User: The target is a DUF7344 domain-containing protein from an unclassified Halogeometricum: MTDSRPEQTSAPPSESGSALDSPPQDACYDVLADRRRRYAVESLGECQTPMAVADLADEVAAREHAAPLADVSDEERERVLISLHHLHLPKLADWEVVEYARERGNVSLTPEGERVRAFLDDVTDVLL

The starting binder is a nanobody: EVQLVESGGGLVQAGGSLRLSCVASGITISDAMLAWYRQPPGNERDWVATIFYTTSLDADSVKGRFTVSRDNAKNTLYLQMNSLEPEDTATYYCWDDDNEIWGQGTLVTVSS

Where do they meet?

Advisor: On a helical patch of the target, around Glu78, Arg79, Leu81, Ile82, Ser83, His85, His86 and Arg102. The nanobody uses all three CDRs, plus Tyr37 and Trp47 from its framework; numbering is sequential along each chain. Every structure and outcome here is computed, and none comes from an assay. Each mutant is compared with its parent, the best design so far.

User: The binder's Thr50, in CDR2, rests against the target's Ile82 and His86 and hydrogen-bonds to that histidine. Would a mutant with phenylalanine in place of Thr50 outcompete the parent?

Advisor: No, it is predicted to lose badly, and it has no reliable placement on the target. The ring cannot make threonine's hydrogen bond and may be too bulky.

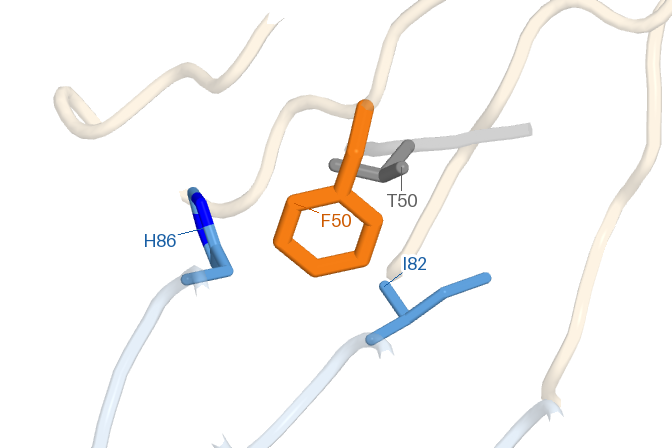
Phenylalanine in place of Thr50 near the target's Ile82 and His86, with the old side chain gray, the new one orange and target residues blue. Throughout, dashed lines are the polar contacts of just the one model drawn; a bond that most other predictions lack is treated as absent in the text.

User: The binder's Leu57 touches the target's Ile82 and Ser83, while its Asp97 touches His86 and forms a salt bridge with Arg102. Does isoleucine in place of both Thr50 and Leu57, with serine in place of Asp97, make it less effective?

Advisor: Yes, far less effective in the prediction. Its position is uncertain, and no single mutation can be blamed.

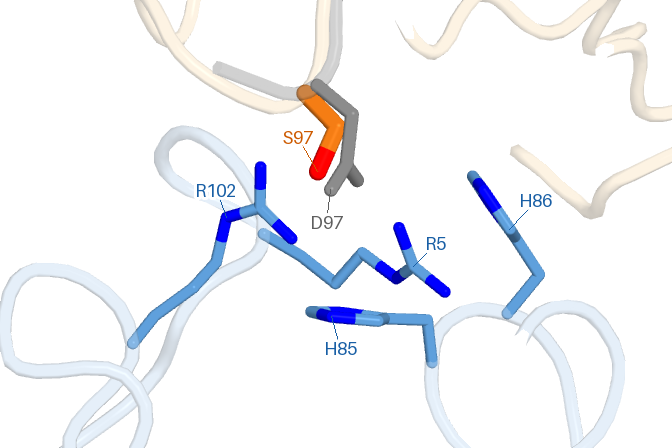
Serine in place of Asp97, laid onto the parent's pose, with the target's Arg5, His85, His86 and Arg102.

User: The binder's Ser56 makes a backbone hydrogen bond with the target's Arg79. What is alanine in place of both Thr50 and Ser56, with histidine in place of Leu57, likely to do to binding?

Advisor: Diminish it sharply, as modelled, leaving no trustworthy arrangement. Losing Thr50's hydroxyl or Leu57's nonpolar contact could matter, but the effects cannot be separated.

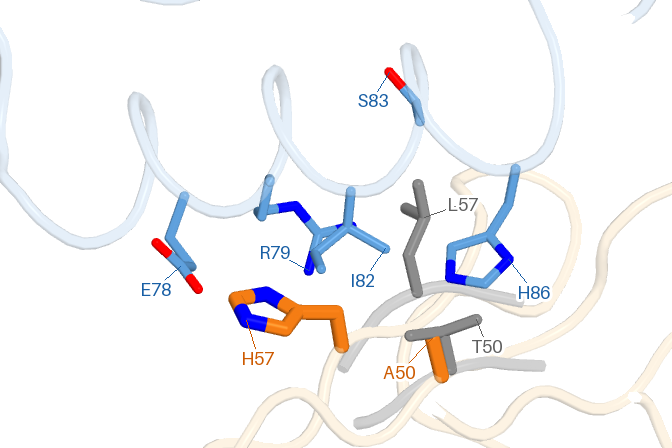
Histidine in place of Leu57 and alanine in place of Thr50, with the target's Glu78, Arg79, Ile82, Ser83 and His86.

User: Would tyrosine in place of Thr50, against the target's Ile82 and His86, beat the parent?

Advisor: No, it is expected to fall far behind, with its docking unresolved. Tyrosine has a hydroxyl, but at the end of a large ring, probably too far out to stand in for threonine's.

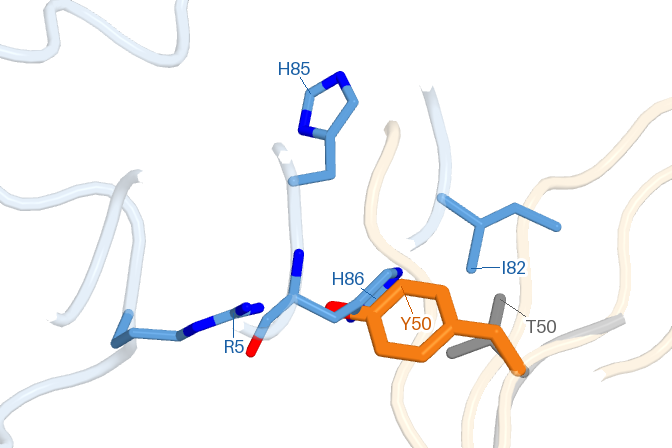
Tyrosine in place of Thr50, laid onto the parent's pose, with the target's Arg5, Ile82, His85 and His86.

User: Thr55, in the binder's CDR2, hydrogen-bonds to the target's Glu78 and also touches Arg79 and Ile82. Does tyrosine in place of Thr55 weaken binding?

Advisor: Yes, predicted binding is much weaker. No dependable structure emerges, though a short polar side chain plausibly fits against this helix where a ring does not.

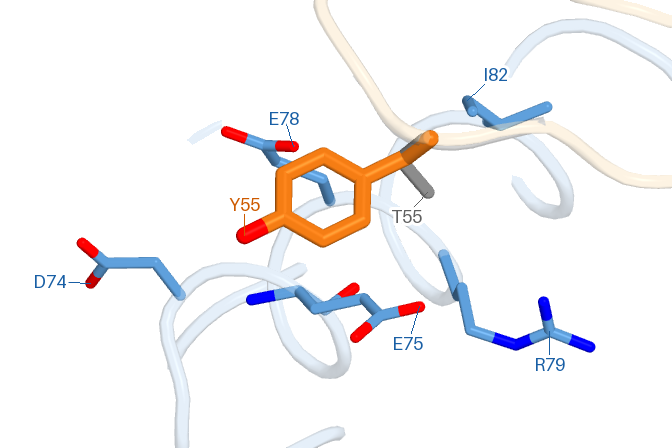
Tyrosine in place of Thr55, laid onto the parent's pose, with the target's Asp74, Glu75, Glu78, Arg79 and Ile82.

User: What about glycine in place of Asp97, the CDR3 residue that meets the target's His86 and Arg102?

Advisor: It is predicted to diminish binding, and the complex becomes uncertain. Glycine leaves no side chain for polar contacts here and may loosen the loop.

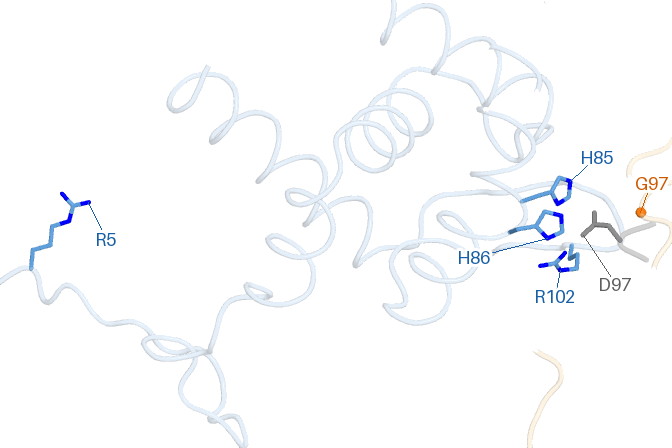
Glycine in place of Asp97, with the target's Arg5, His85, His86 and Arg102.

User: Would arginine in place of Thr55, the hydrogen-bond partner of the target's Glu78, outcompete the parent?

Advisor: No, the prediction has it losing, without a clear binding position. Arginine could in principle pair with Glu78, but it is long and the target's own Arg79 is close. Together with tyrosine, it suggests that this position prefers something compact.

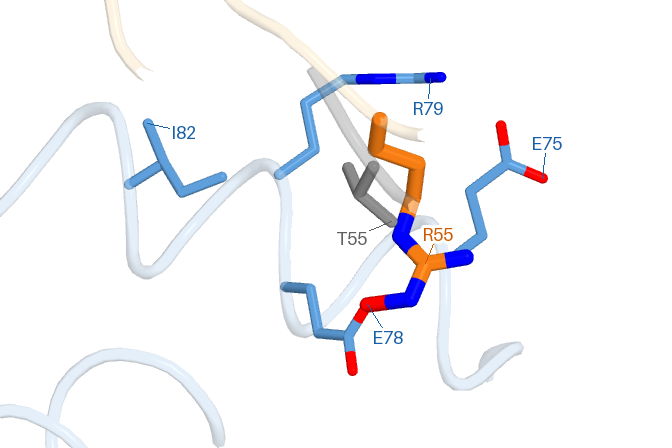
Arginine in place of Thr55, with the target's Glu75, Glu78, Arg79 and Ile82.

User: The binder's Phe52 touches the target's Ile82, Asp58 has no lasting contact, and Asp97 pairs with Arg102. Do tyrosine in place of Phe52, proline in place of Asp58 and threonine in place of Asp97 together make it less effective?

Advisor: No, it is predicted to be more effective, and this mutant becomes the parent. Tyr52 reaches the target's Glu78 and Leu81 as well as Ile82. Thr97 gives up the salt bridge but lies against His85 and His86, hydrogen-bonding to the latter. Pro58 makes no stable contact. Wider coverage of the helix may explain the gain, though no one mutation can take the credit.

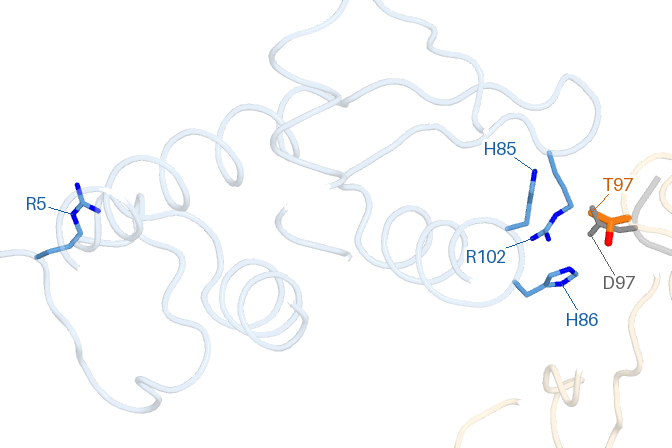
Threonine in place of Asp97, with the target's Arg5, His85, His86 and Arg102.

User: Asp98, in the binder's CDR3, only grazes the target's Glu103. What is tryptophan in place of Asp98 likely to do?

Advisor: Enhance binding, by the prediction, so it is carried forward. Trp98 settles against the target's His85. Its broad ring probably adds useful contact, and removing a negative charge near Glu103 may also help.

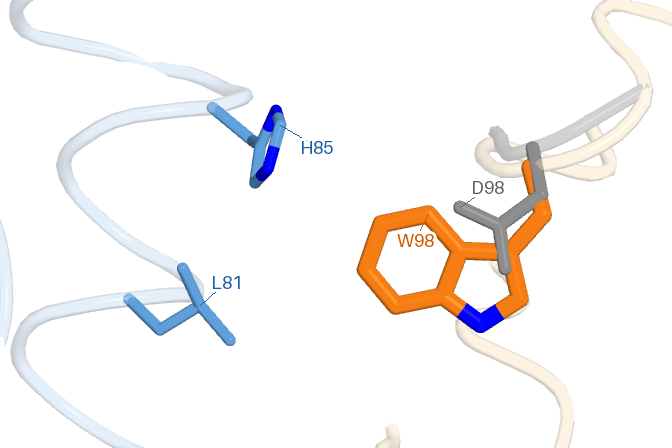
Tryptophan in place of Asp98, with the target's Leu81 and His85.

User: Ile29, in the binder's CDR1, has no persistent contact with the target. Would valine in place of Ile29 outcompete the parent?

Advisor: Plausibly not; they look evenly matched in the prediction, and Ile29 stays. Valine also lies away from the target, so this small trim presumably changes little.

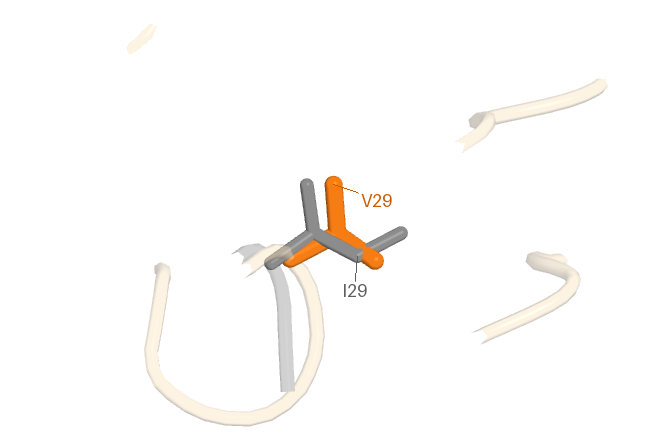
Valine in place of Ile29, with the parent laid onto the new pose and no target residue near enough to draw.

User: In this parent, Thr50 still meets the target's Ile82 and His86. Does methionine in place of Thr50 make the binder less effective?

Advisor: Yes, the computed loss is large, and the binder finds no convincing position. Methionine is flexible, but it is longer than threonine and lacks the hydroxyl, so flexibility apparently cannot compensate.

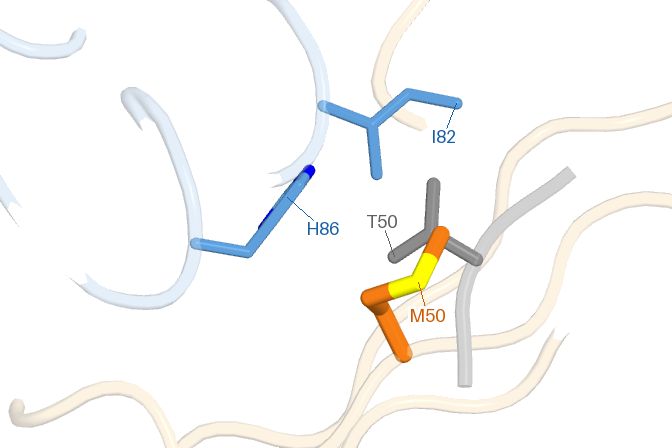
Methionine in place of Thr50, with the target's Ile82 and His86.

User: The binder's Ala35, in CDR1, just brushes the target's His86. What is histidine in place of Ala35 likely to do?

Advisor: Cut predicted binding steeply. The resulting structure is too uncertain to read, but the added ring may take up room that His86 needs.

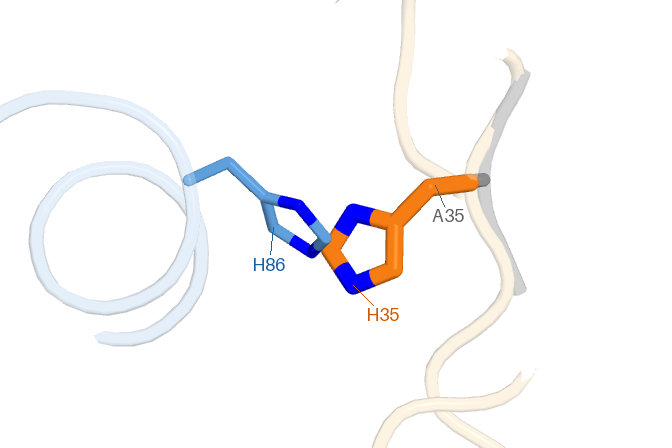
Histidine in place of Ala35, laid onto the parent's pose, with the target's His86.

User: Glu100, in the binder's CDR3, now touches the target's Arg102 and Glu103, hydrogen-bonding to Glu103's backbone while sitting near its negative charge. Would glycine in place of Glu100 beat the parent?

Advisor: Yes, it is predicted to win, and it becomes the new parent. Gly100 only skims Arg102, but the binder's Thr97 gains a backbone hydrogen bond with that arginine. Relief of charge repulsion, and perhaps a freer loop, seems to outweigh the lost contacts.

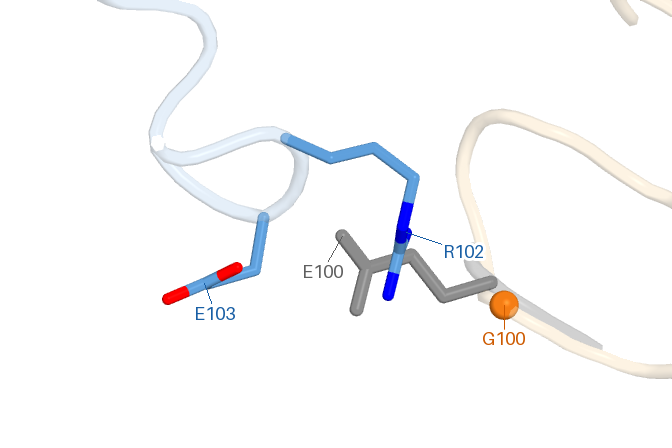
Glycine in place of Glu100, with the target's Arg102 and Glu103.

User: Thr97 now contacts the target's His85, His86 and Arg102, with hydrogen bonds to the last two. Does valine in place of Thr97 weaken binding?

Advisor: Yes, modelled binding drops, so threonine stays. Val97 keeps only a faint touch on His86, although the binder's Trp95 now leans on that histidine. Valine has nearly threonine's shape with a methyl where the hydroxyl was, so the hydroxyl probably matters.

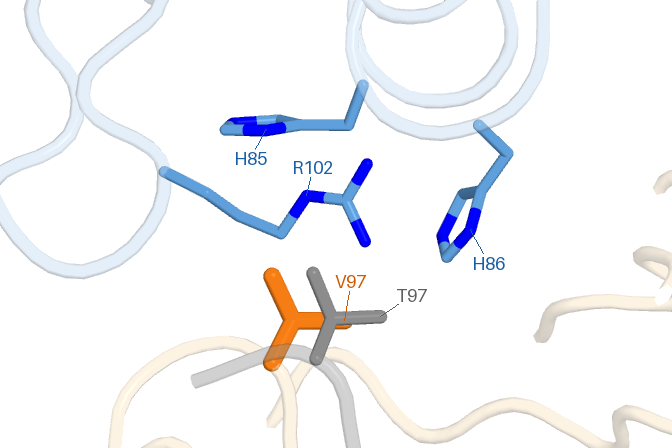
Valine in place of Thr97, with the target's His85, His86 and Arg102.

User: What is aspartate in place of Thr50, beside the target's Ile82 and His86, likely to do?

Advisor: Greatly diminish predicted binding, with no well-defined complex. Aspartate is small and can accept hydrogen bonds, but burying its charge beside Ile82 is probably costly. The position seems to need threonine's combination of small size, hydroxyl and nonpolar surface.

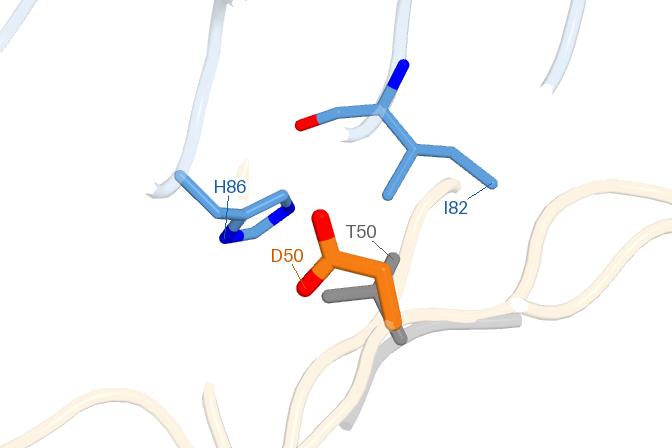
Aspartate in place of Thr50, laid onto the parent's pose, with the target's Ile82 and His86.

User: Would leucine in place of Ala35, at the edge of the target's His86, outcompete the parent?

Advisor: No, it is expected to lose heavily, and its placement is unreliable. Since polar histidine and nonpolar leucine both fare poorly, size is the likely problem.

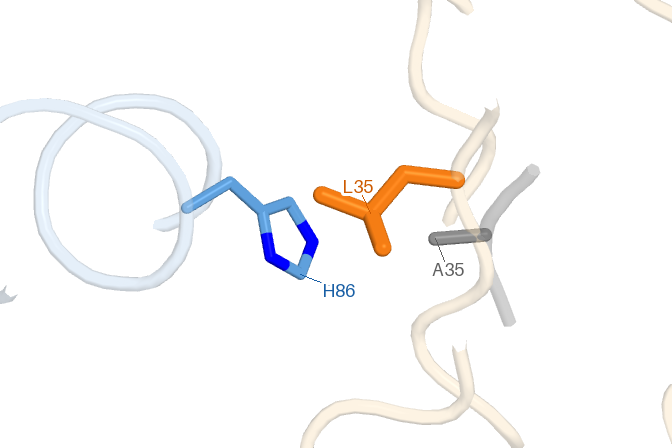
Leucine in place of Ala35, with the target's His86.

User: Which design comes out best overall?

Advisor: The one carrying Tyr52, Pro58, Thr97, Trp98 and Gly100, which has a confidently modelled interface and is predicted to bind far better than the start: EVQLVESGGGLVQAGGSLRLSCVASGITISDAMLAWYRQPPGNERDWVATIYYTTSLPADSVKGRFTVSRDNAKNTLYLQMNSLEPEDTATYYCWDTWNGIWGQGTLVTVSS

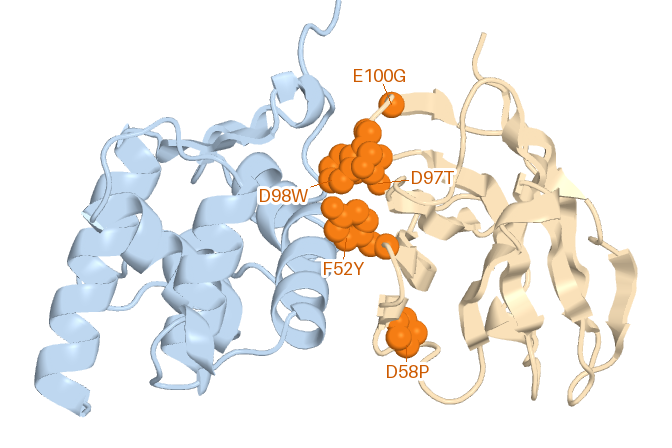
The final complex, with the target pale blue, the binder pale orange and side chains that differ from the start as orange spheres.

User: So what does this target want from a binder?

Advisor: The predictions favor a close fit around the target's Ile82 and His86. The binder's Met33, Trp47, Tyr52 and Leu57 supply nonpolar and aromatic surface against Ile82, while Tyr37, Thr50 and Thr97 offer hydroxyls to His86. On either side, a compact Thr55 hydrogen-bonds to the target's Glu78, and a large aromatic at binder position 98 covers His85. Near the target's Arg102 and Glu103, an uncharged glycine at binder position 100 does better than glutamate.

They disfavor bulk at binder positions 35, 50 and 55, a negative charge at 50, and side chains at 97 that cannot hydrogen-bond. Above all they favor keeping Thr50, since every mutant that replaces it is predicted to bind far worse.